# Designing a minibinder against AMP nucleosidase

The target is AMP nucleosidase from Gammaproteobacteria.

Target sequence: MKSAGIFLSSRTPTFEINSDLEIFAEFLAKANIKLIYGGGKCGLMGKISEAVSKSKGKIKGITLPMFNDIGVTPSYLDELEIEENFYLRKKSLIDQSDFIVIMPGGVGTADEFFDAFNHLSLGLISKSIYIYNKNDCWTDLLKWIEKNIELNMLSKMPDSVYVSHSIDELIETIQANEV

Starting binder: GMKKIKKLVSKYPDGVRKGLIKVARNFKKAVKAVRKAAKENNLSDEERRAMALEQLPGAIDEAYVLYGMKEDDLKELFKLFAEIVDSDDDDDDD

A model of the two together, with the target as the first chain:
């Protein structure tokens, strides 16, 4: 069974995305792709995990003791892994995933993206990264990357980093490369 | 409250300490905004709490990623933030 590591916010954005997450969850379940994520039940983390569960897909959460102790871990996960610290949790999320999907999020999601992006750029992993740029939420970060490539502070964008602007485009791109 | 958070972060260098206090103040402000919205929309306490909890992991991520807060201190900060979510005390020491 192939696995998708999905990094996304514990918050709810100001723009509508729940219908997109339902469509994506149905795609994962039908394609027999396991969701691997941070194990939360709030915001977008809760929406995607609940949607995959409703679609009868498989879900693994990788969390921390502090998050698990306050009951923010969903009861419907098929697997739960508790890591000792933030570094090990992030490492496990990346290592156990066959490919990575970056959904809307804040600094925690950006940290996870740059960790995977850096490892991919150095040739330390060969996994594809799929960025869902809904509502231009990542456009400024992507512009920062392009500017620093021009300034010779970053290497050229890896060919296996993809940017999509609609859920249909995201699914099509993942299907072409991973299914 | 803020008093316990200020004590927790007092060991950090001035720039990091001020940044962590700002994270905490922004979190408390977000919880207050959720309480106001919940009252205006007649939400249950369970609905209010769920909305407030959405802010907690992100605030912890900010403390960790932006300011390099040590993990043992993050666990304590997390507990103090959870207390703010569950507290009826809307105003405490700044």

Every structure and binding outcome described here is a computational prediction, not a measurement.

## 1. L53Q, Y64D, E71Y

Would ordering L53Q, Y64D and E71Y give a better binder than the starting design?

No, the prediction is a far worse one. Originally, binder Tyr64 and Glu71 rest against target Phe86, Glu71 also hydrogen-bonds to its backbone, and binder Leu53 grazes target Cys42. The variant cannot be placed reliably on the target. Disturbing the surroundings of Phe86 may be responsible, but no change is isolated.

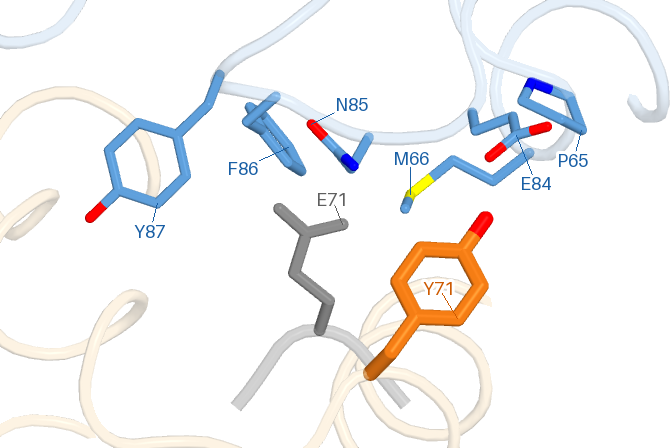
E71Y, overlaid on the earlier pose near target Asn85 and Phe86, with the old side chain gray, the new one orange and target residues blue. Each close-up shows one of several predicted models, with close polar atoms joined by dashes; the description keeps to bonds found in a majority of the models.

## 2. Q55E, G58Q, Y64W

Would Q55E, G58Q and Y64W help or hurt the interaction?

They are predicted to hurt. Binder Trp64 reaches target Tyr87 as well as Phe86, and binder Gln58 settles against target Arg11. However, Arg11 loses its hydrogen bond to binder position 55 and its salt bridge to binder Glu62. Those polar losses plausibly outweigh the added packing.

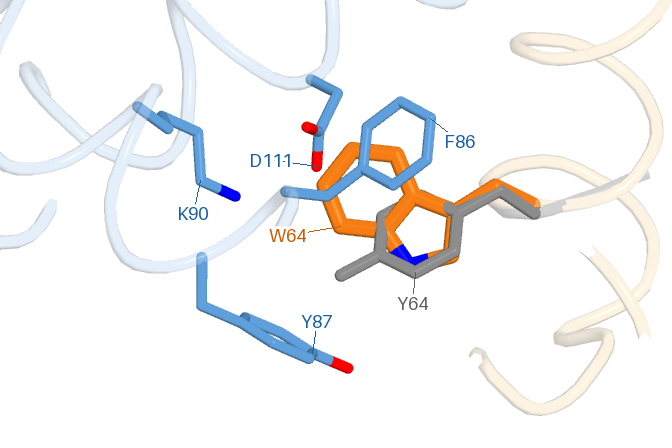
Y64W beside target Phe86 and Tyr87.

## 3. E54I, V65A, F78L

Do E54I, V65A and F78L strengthen binding?

No, predicted binding stays about the same, and the starting design is kept. Binder position 54 trades hydrogen bonds with target Ser10 and Thr12 for packing against Lys41 and Val72. Binder Ala65 only skims target Val107, while binder Leu78 retains the phenylalanine's target partners, Met66, Phe67 and Ile70. New hydrophobic contacts elsewhere may offset the losses, which include binder Gln55's hydrogen bond to target Arg11.

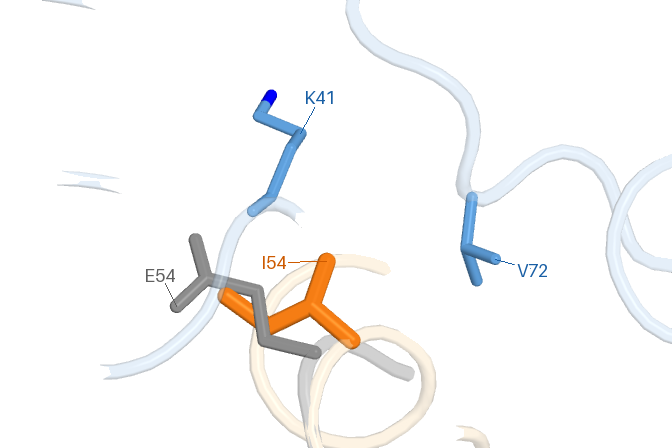
E54I near target Lys41 and Val72, with the old binder overlaid on the new pose.

## 4. L74F

Does L74F render the binder less effective?

Yes, far less effective in the prediction. Binder Leu74, on helix 4, sits against target Phe86, and with phenylalanine there no convincing complex emerges. Both side chains are hydrophobic, so the likely problem is fitting a larger, rigid ring into the leucine's space.

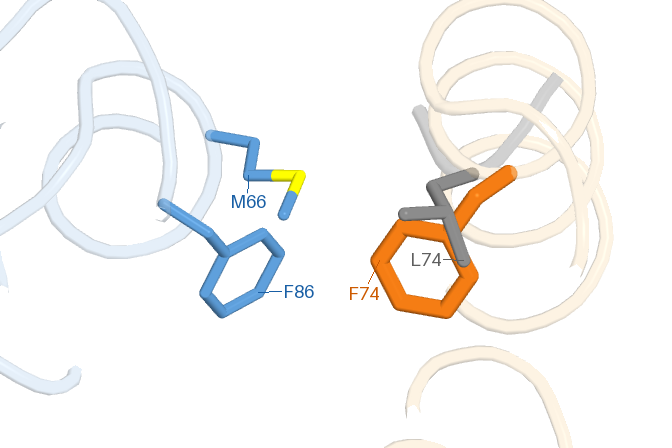
L74F beside target Met66 and Phe86.

## 5. Y64G, E71Q, F78N

True or false: the Y64G, E71Q, F78N variant would outperform the best design so far.

False, it is expected to underperform badly, and its position on the target is uncertain. The changes remove the binder rings that cover target Phe86 and the Met66, Phe67 and Ile70 patch, and neutralize binder Glu71. Glycine and polar asparagine probably make poor partners for these greasy surfaces.

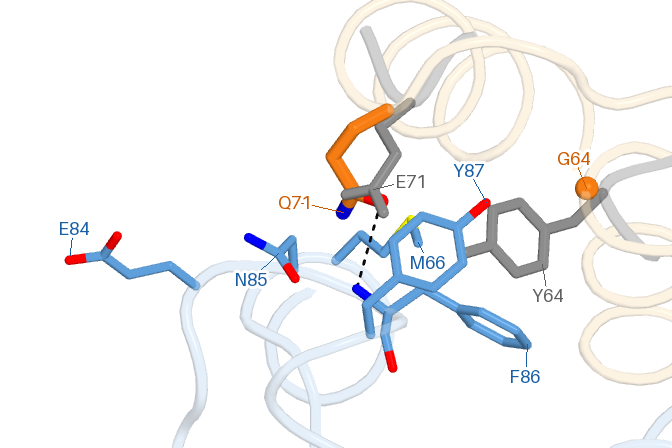
E71Q and Y64G around target Asn85, Phe86 and Tyr87.

## 6. Q55A, L74F, F78T

Would ordering Q55A, L74F and F78T deliver a better binder?

No, a much worse one is predicted, with no dependable binding arrangement. Alanine cannot reproduce binder Gln55's side-chain hydrogen bond to target Arg11, and threonine offers target Met66, Phe67 and Ile70 less hydrophobic surface. Yet L74F is already very damaging alone, so this says little about the other changes.

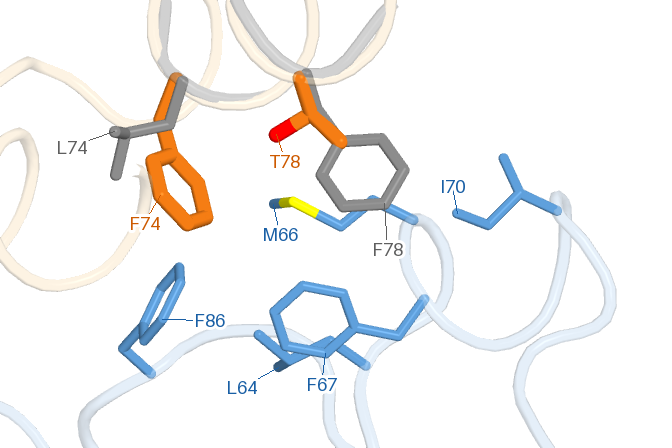
F78T and L74F, overlaid on the earlier pose near target Met66, Phe67, Ile70 and Phe86.

## 7. P57I, A59S, D61E

Would P57I, A59S and D61E help or hurt?

They help, according to the prediction, and all are carried forward. Binder Ile57 keeps the proline's contacts with target Ser10 and Phe67 and adds Cys42 and Val72. Binder Ser59, like the alanine, only brushes target Arg11. Binder Glu61 meets target Gly108 more lightly than the aspartate, and binder Glu71 stops packing against target Phe86.

Isoleucine may fill the site better, and it restores to helix 3 a backbone hydrogen-bond donor that proline lacks, but its contribution is not tested alone.

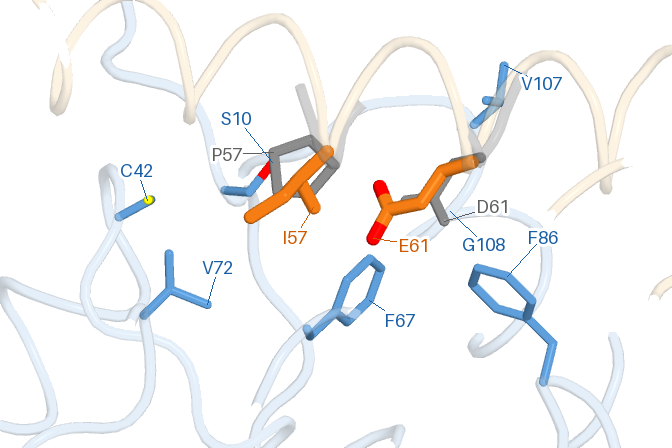
P57I and D61E among target Ser10, Cys42, Phe67, Val72 and Gly108.

## 8. L53Y, Q55Y, L66Y

Do L53Y, Q55Y and L66Y strengthen binding?

No, computed binding gets much weaker. In the best design so far, binder Leu53 lies against target Ile70 and Val72, binder Leu66 meets target Val107, and binder Gln55 hydrogen-bonds to target Arg11. The tyrosines may be too bulky, though without a trustworthy model of the complex the cause stays open.

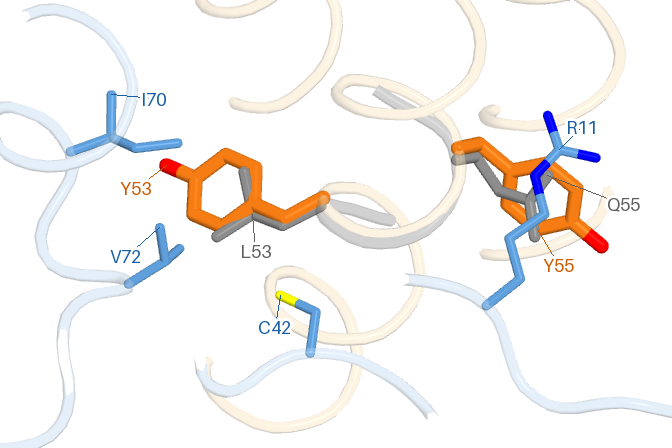
L53Y and Q55Y near target Arg11, Cys42, Ile70 and Val72.

## 9. R49Q

Does R49Q make the binder less effective?

Yes, it is predicted to. Binder Arg49 only grazes target Ile70, and glutamine makes no lasting contact. The hydrogen bond between binder Gln55 and target Arg11 also disappears. The long arginine may help position helix 3, since its light direct contact hardly explains the result.

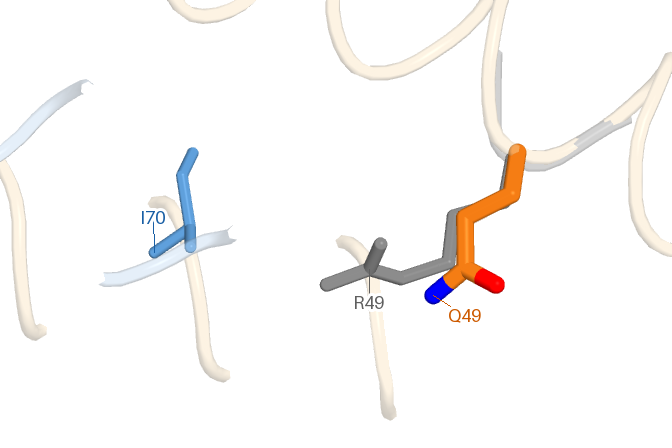
R49Q beside target Ile70.

## 10. F78V

True or false: the F78V variant would outperform the best design so far.

True, it is expected to bind better, and the change is kept. Binder Val78 holds on to target Met66 and Ile70 but gives up Phe67, which binder Ile60 now contacts. Binder Leu56 gains contact with target Ile70, and binder Gly58 forms a backbone hydrogen bond to target Ser10. A smaller hydrophobic residue on helix 4 seems to let helix 3 sit more snugly.

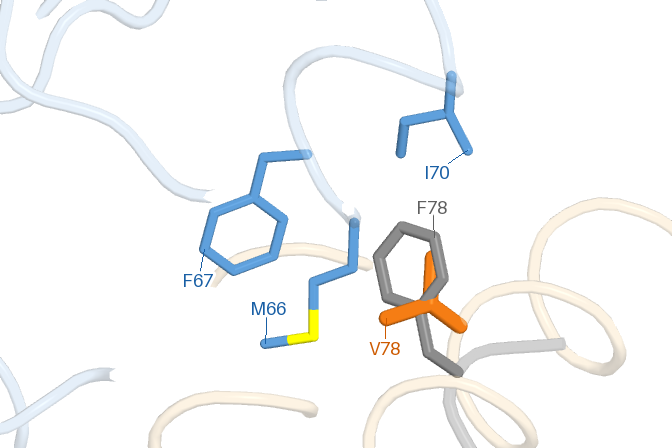
F78V beside target Met66, Phe67 and Ile70.

## 11. L56F

Would ordering L56F give a better binder than the best design so far?

No, it is predicted to be far worse. Binder Phe56 lies against target Ile70, as the leucine does, while neighboring binder Ile57 loses its contact with target Cys42. The ring gains no new partner and may nudge the helix, although this modest difference only partly explains so large a drop.

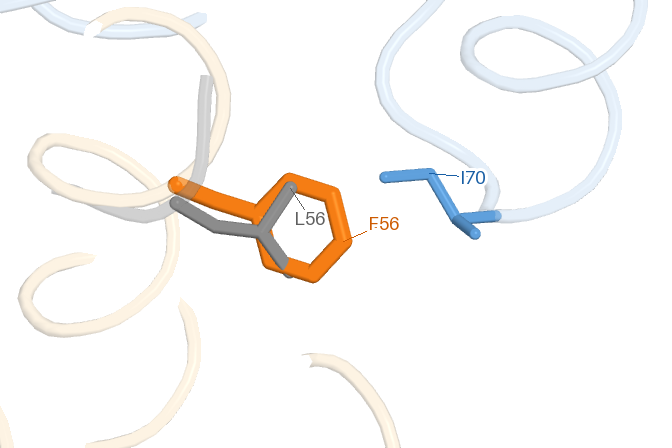
L56F beside target Ile70.

## 12. E62Q, L66I, A82F

Would E62Q, L66I and A82F help or hurt the interaction?

They hurt it greatly in the prediction. Neutral Gln62 on the binder cannot keep the glutamate's salt bridge to target Arg11. Binder Ile66 still meets target Val107, and binder Phe82 engages target Ile70 more fully than alanine. Elsewhere, binder Gly58 and Glu61 lose their respective holds on target Ser10 and Gly108. The missing charge is a reasonable suspect, but added bulk could also contribute.

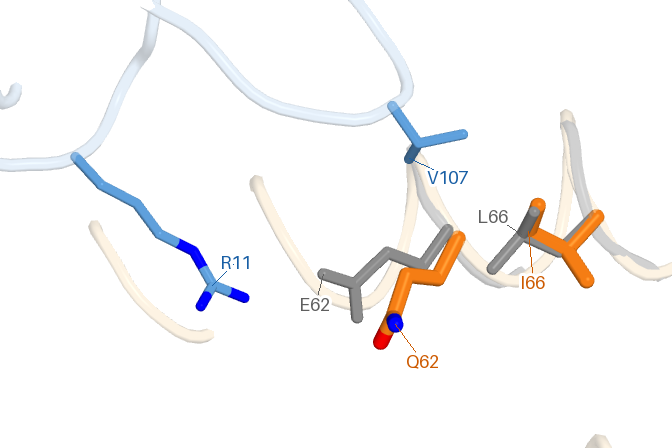
E62Q and L66I near target Arg11 and Val107.

## 13. I57L, E61M, L74A

Do I57L, E61M and L74A strengthen binding?

No, modelled binding weakens sharply. Binder Leu57 misses target Val72, which isoleucine reaches, while binder Met61 keeps the glutamate's partners. Binder Ala74 scarcely reaches target Met66 and Phe86, and Phe86 loses packing from binder Ile60 while regaining it from Glu71. Thinner hydrophobic coverage is a likely explanation, though the changes cannot be separated.

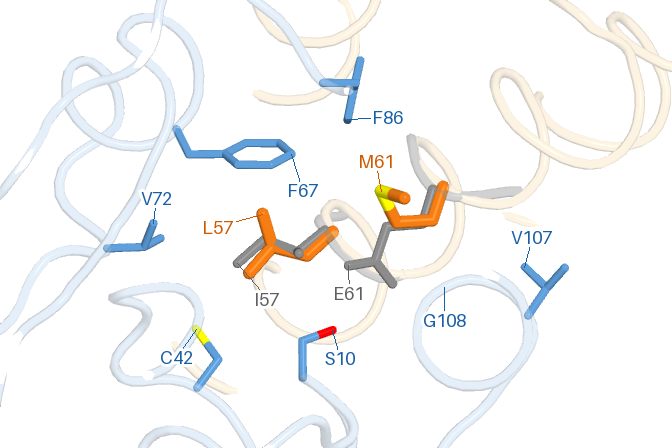
I57L and E61M among target Phe67, Val72, Phe86 and Gly108.

## 14. E61S, V65Y, L66V

Do E61S, V65Y and L66V leave the binder less effective?

Yes, much less effective, as computed. Binder Tyr65 adds target Phe86 and Gly108 to the valine's partners, Val107 and Asp111, but the shortened binder residues Ser61 and Val66 lose steady contact. Hydrogen bonds from binder Gln55 to target Arg11 and binder Gly58 to target Ser10 also vanish. A large ring apparently cannot replace contacts spread along the helix.

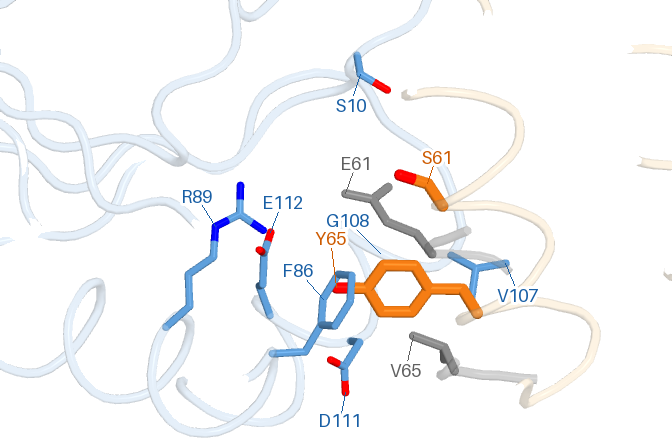
V65Y and E61S near target Phe86, Val107, Gly108 and Asp111.

## 15. K3R, A50L, E54A

True or false: the K3R, A50L, E54A variant would outperform the best design so far.

True, it is predicted to bind better, and these changes are kept. Binder Leu50 nestles against target Lys41 and Cys42, where alanine only skims Cys42. Binder Ala54 loses the glutamate's hydrogen bonds to target Thr12 and Gly43, yet retains the backbone bond to Ser10 and contact with Cys42. Binder Ile57 releases Cys42, binder Gly58 loses its Ser10 bond, and binder position 3 has no steady contact either way. The leucine's packing may outweigh these losses, but no variant isolates it.

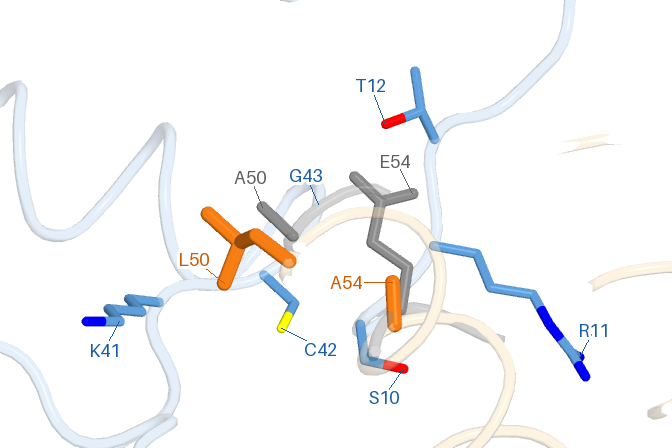
E54A and A50L near target Ser10, Thr12, Lys41 and Cys42.

## The resulting design

The best design overall carries K3R, A50L, E54A, P57I, A59S, D61E and F78V. It is predicted to bind far better than the start, with a confidently modelled interface.

Final binder: GMRKIKKLVSKYPDGVRKGLIKVARNFKKAVKAVRKAAKENNLSDEERRLMALAQLIGSIEEAYVLYGMKEDDLKELVKLFAEIVDSDDDDDDD

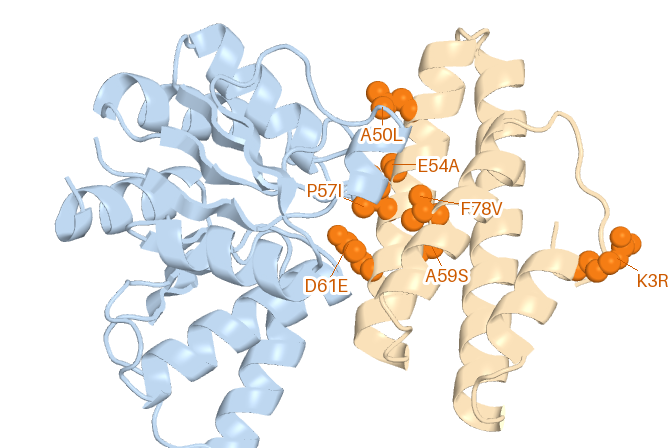
The whole final complex, with the target pale blue, the binder pale orange and side chains that differ from the start as orange spheres.

## What this target wants from a binder

The predictions favor aliphatic side chains along binder helix 3. Leu50, Leu53, Leu56, Ile57 and Ile60 cover a target surface that includes Cys42, Phe67, Ile70, Val72 and Phe86, while binder Val65 and Leu66 meet target Val107. On helix 4, they favor leucine at 74, against target Met66 and Phe86, and a compact valine at 78.

The favored design also keeps binder Gln55 and negatively charged Glu62 for target Arg11, binder Tyr64 and Glu71 around target Phe86, and binder Arg49, which now hydrogen-bonds to the backbone of target Ile70. Binder position 54 can be small, since its bond to target Ser10 uses the backbone.

The clearest things to avoid, each predicted to hurt on its own, are phenylalanine at binder position 56 or 74 and glutamine at 49. Combined changes also argue, less firmly, against removing the partners of target Arg11 or putting tiny or polar residues against the hydrophobic surface around target Phe86.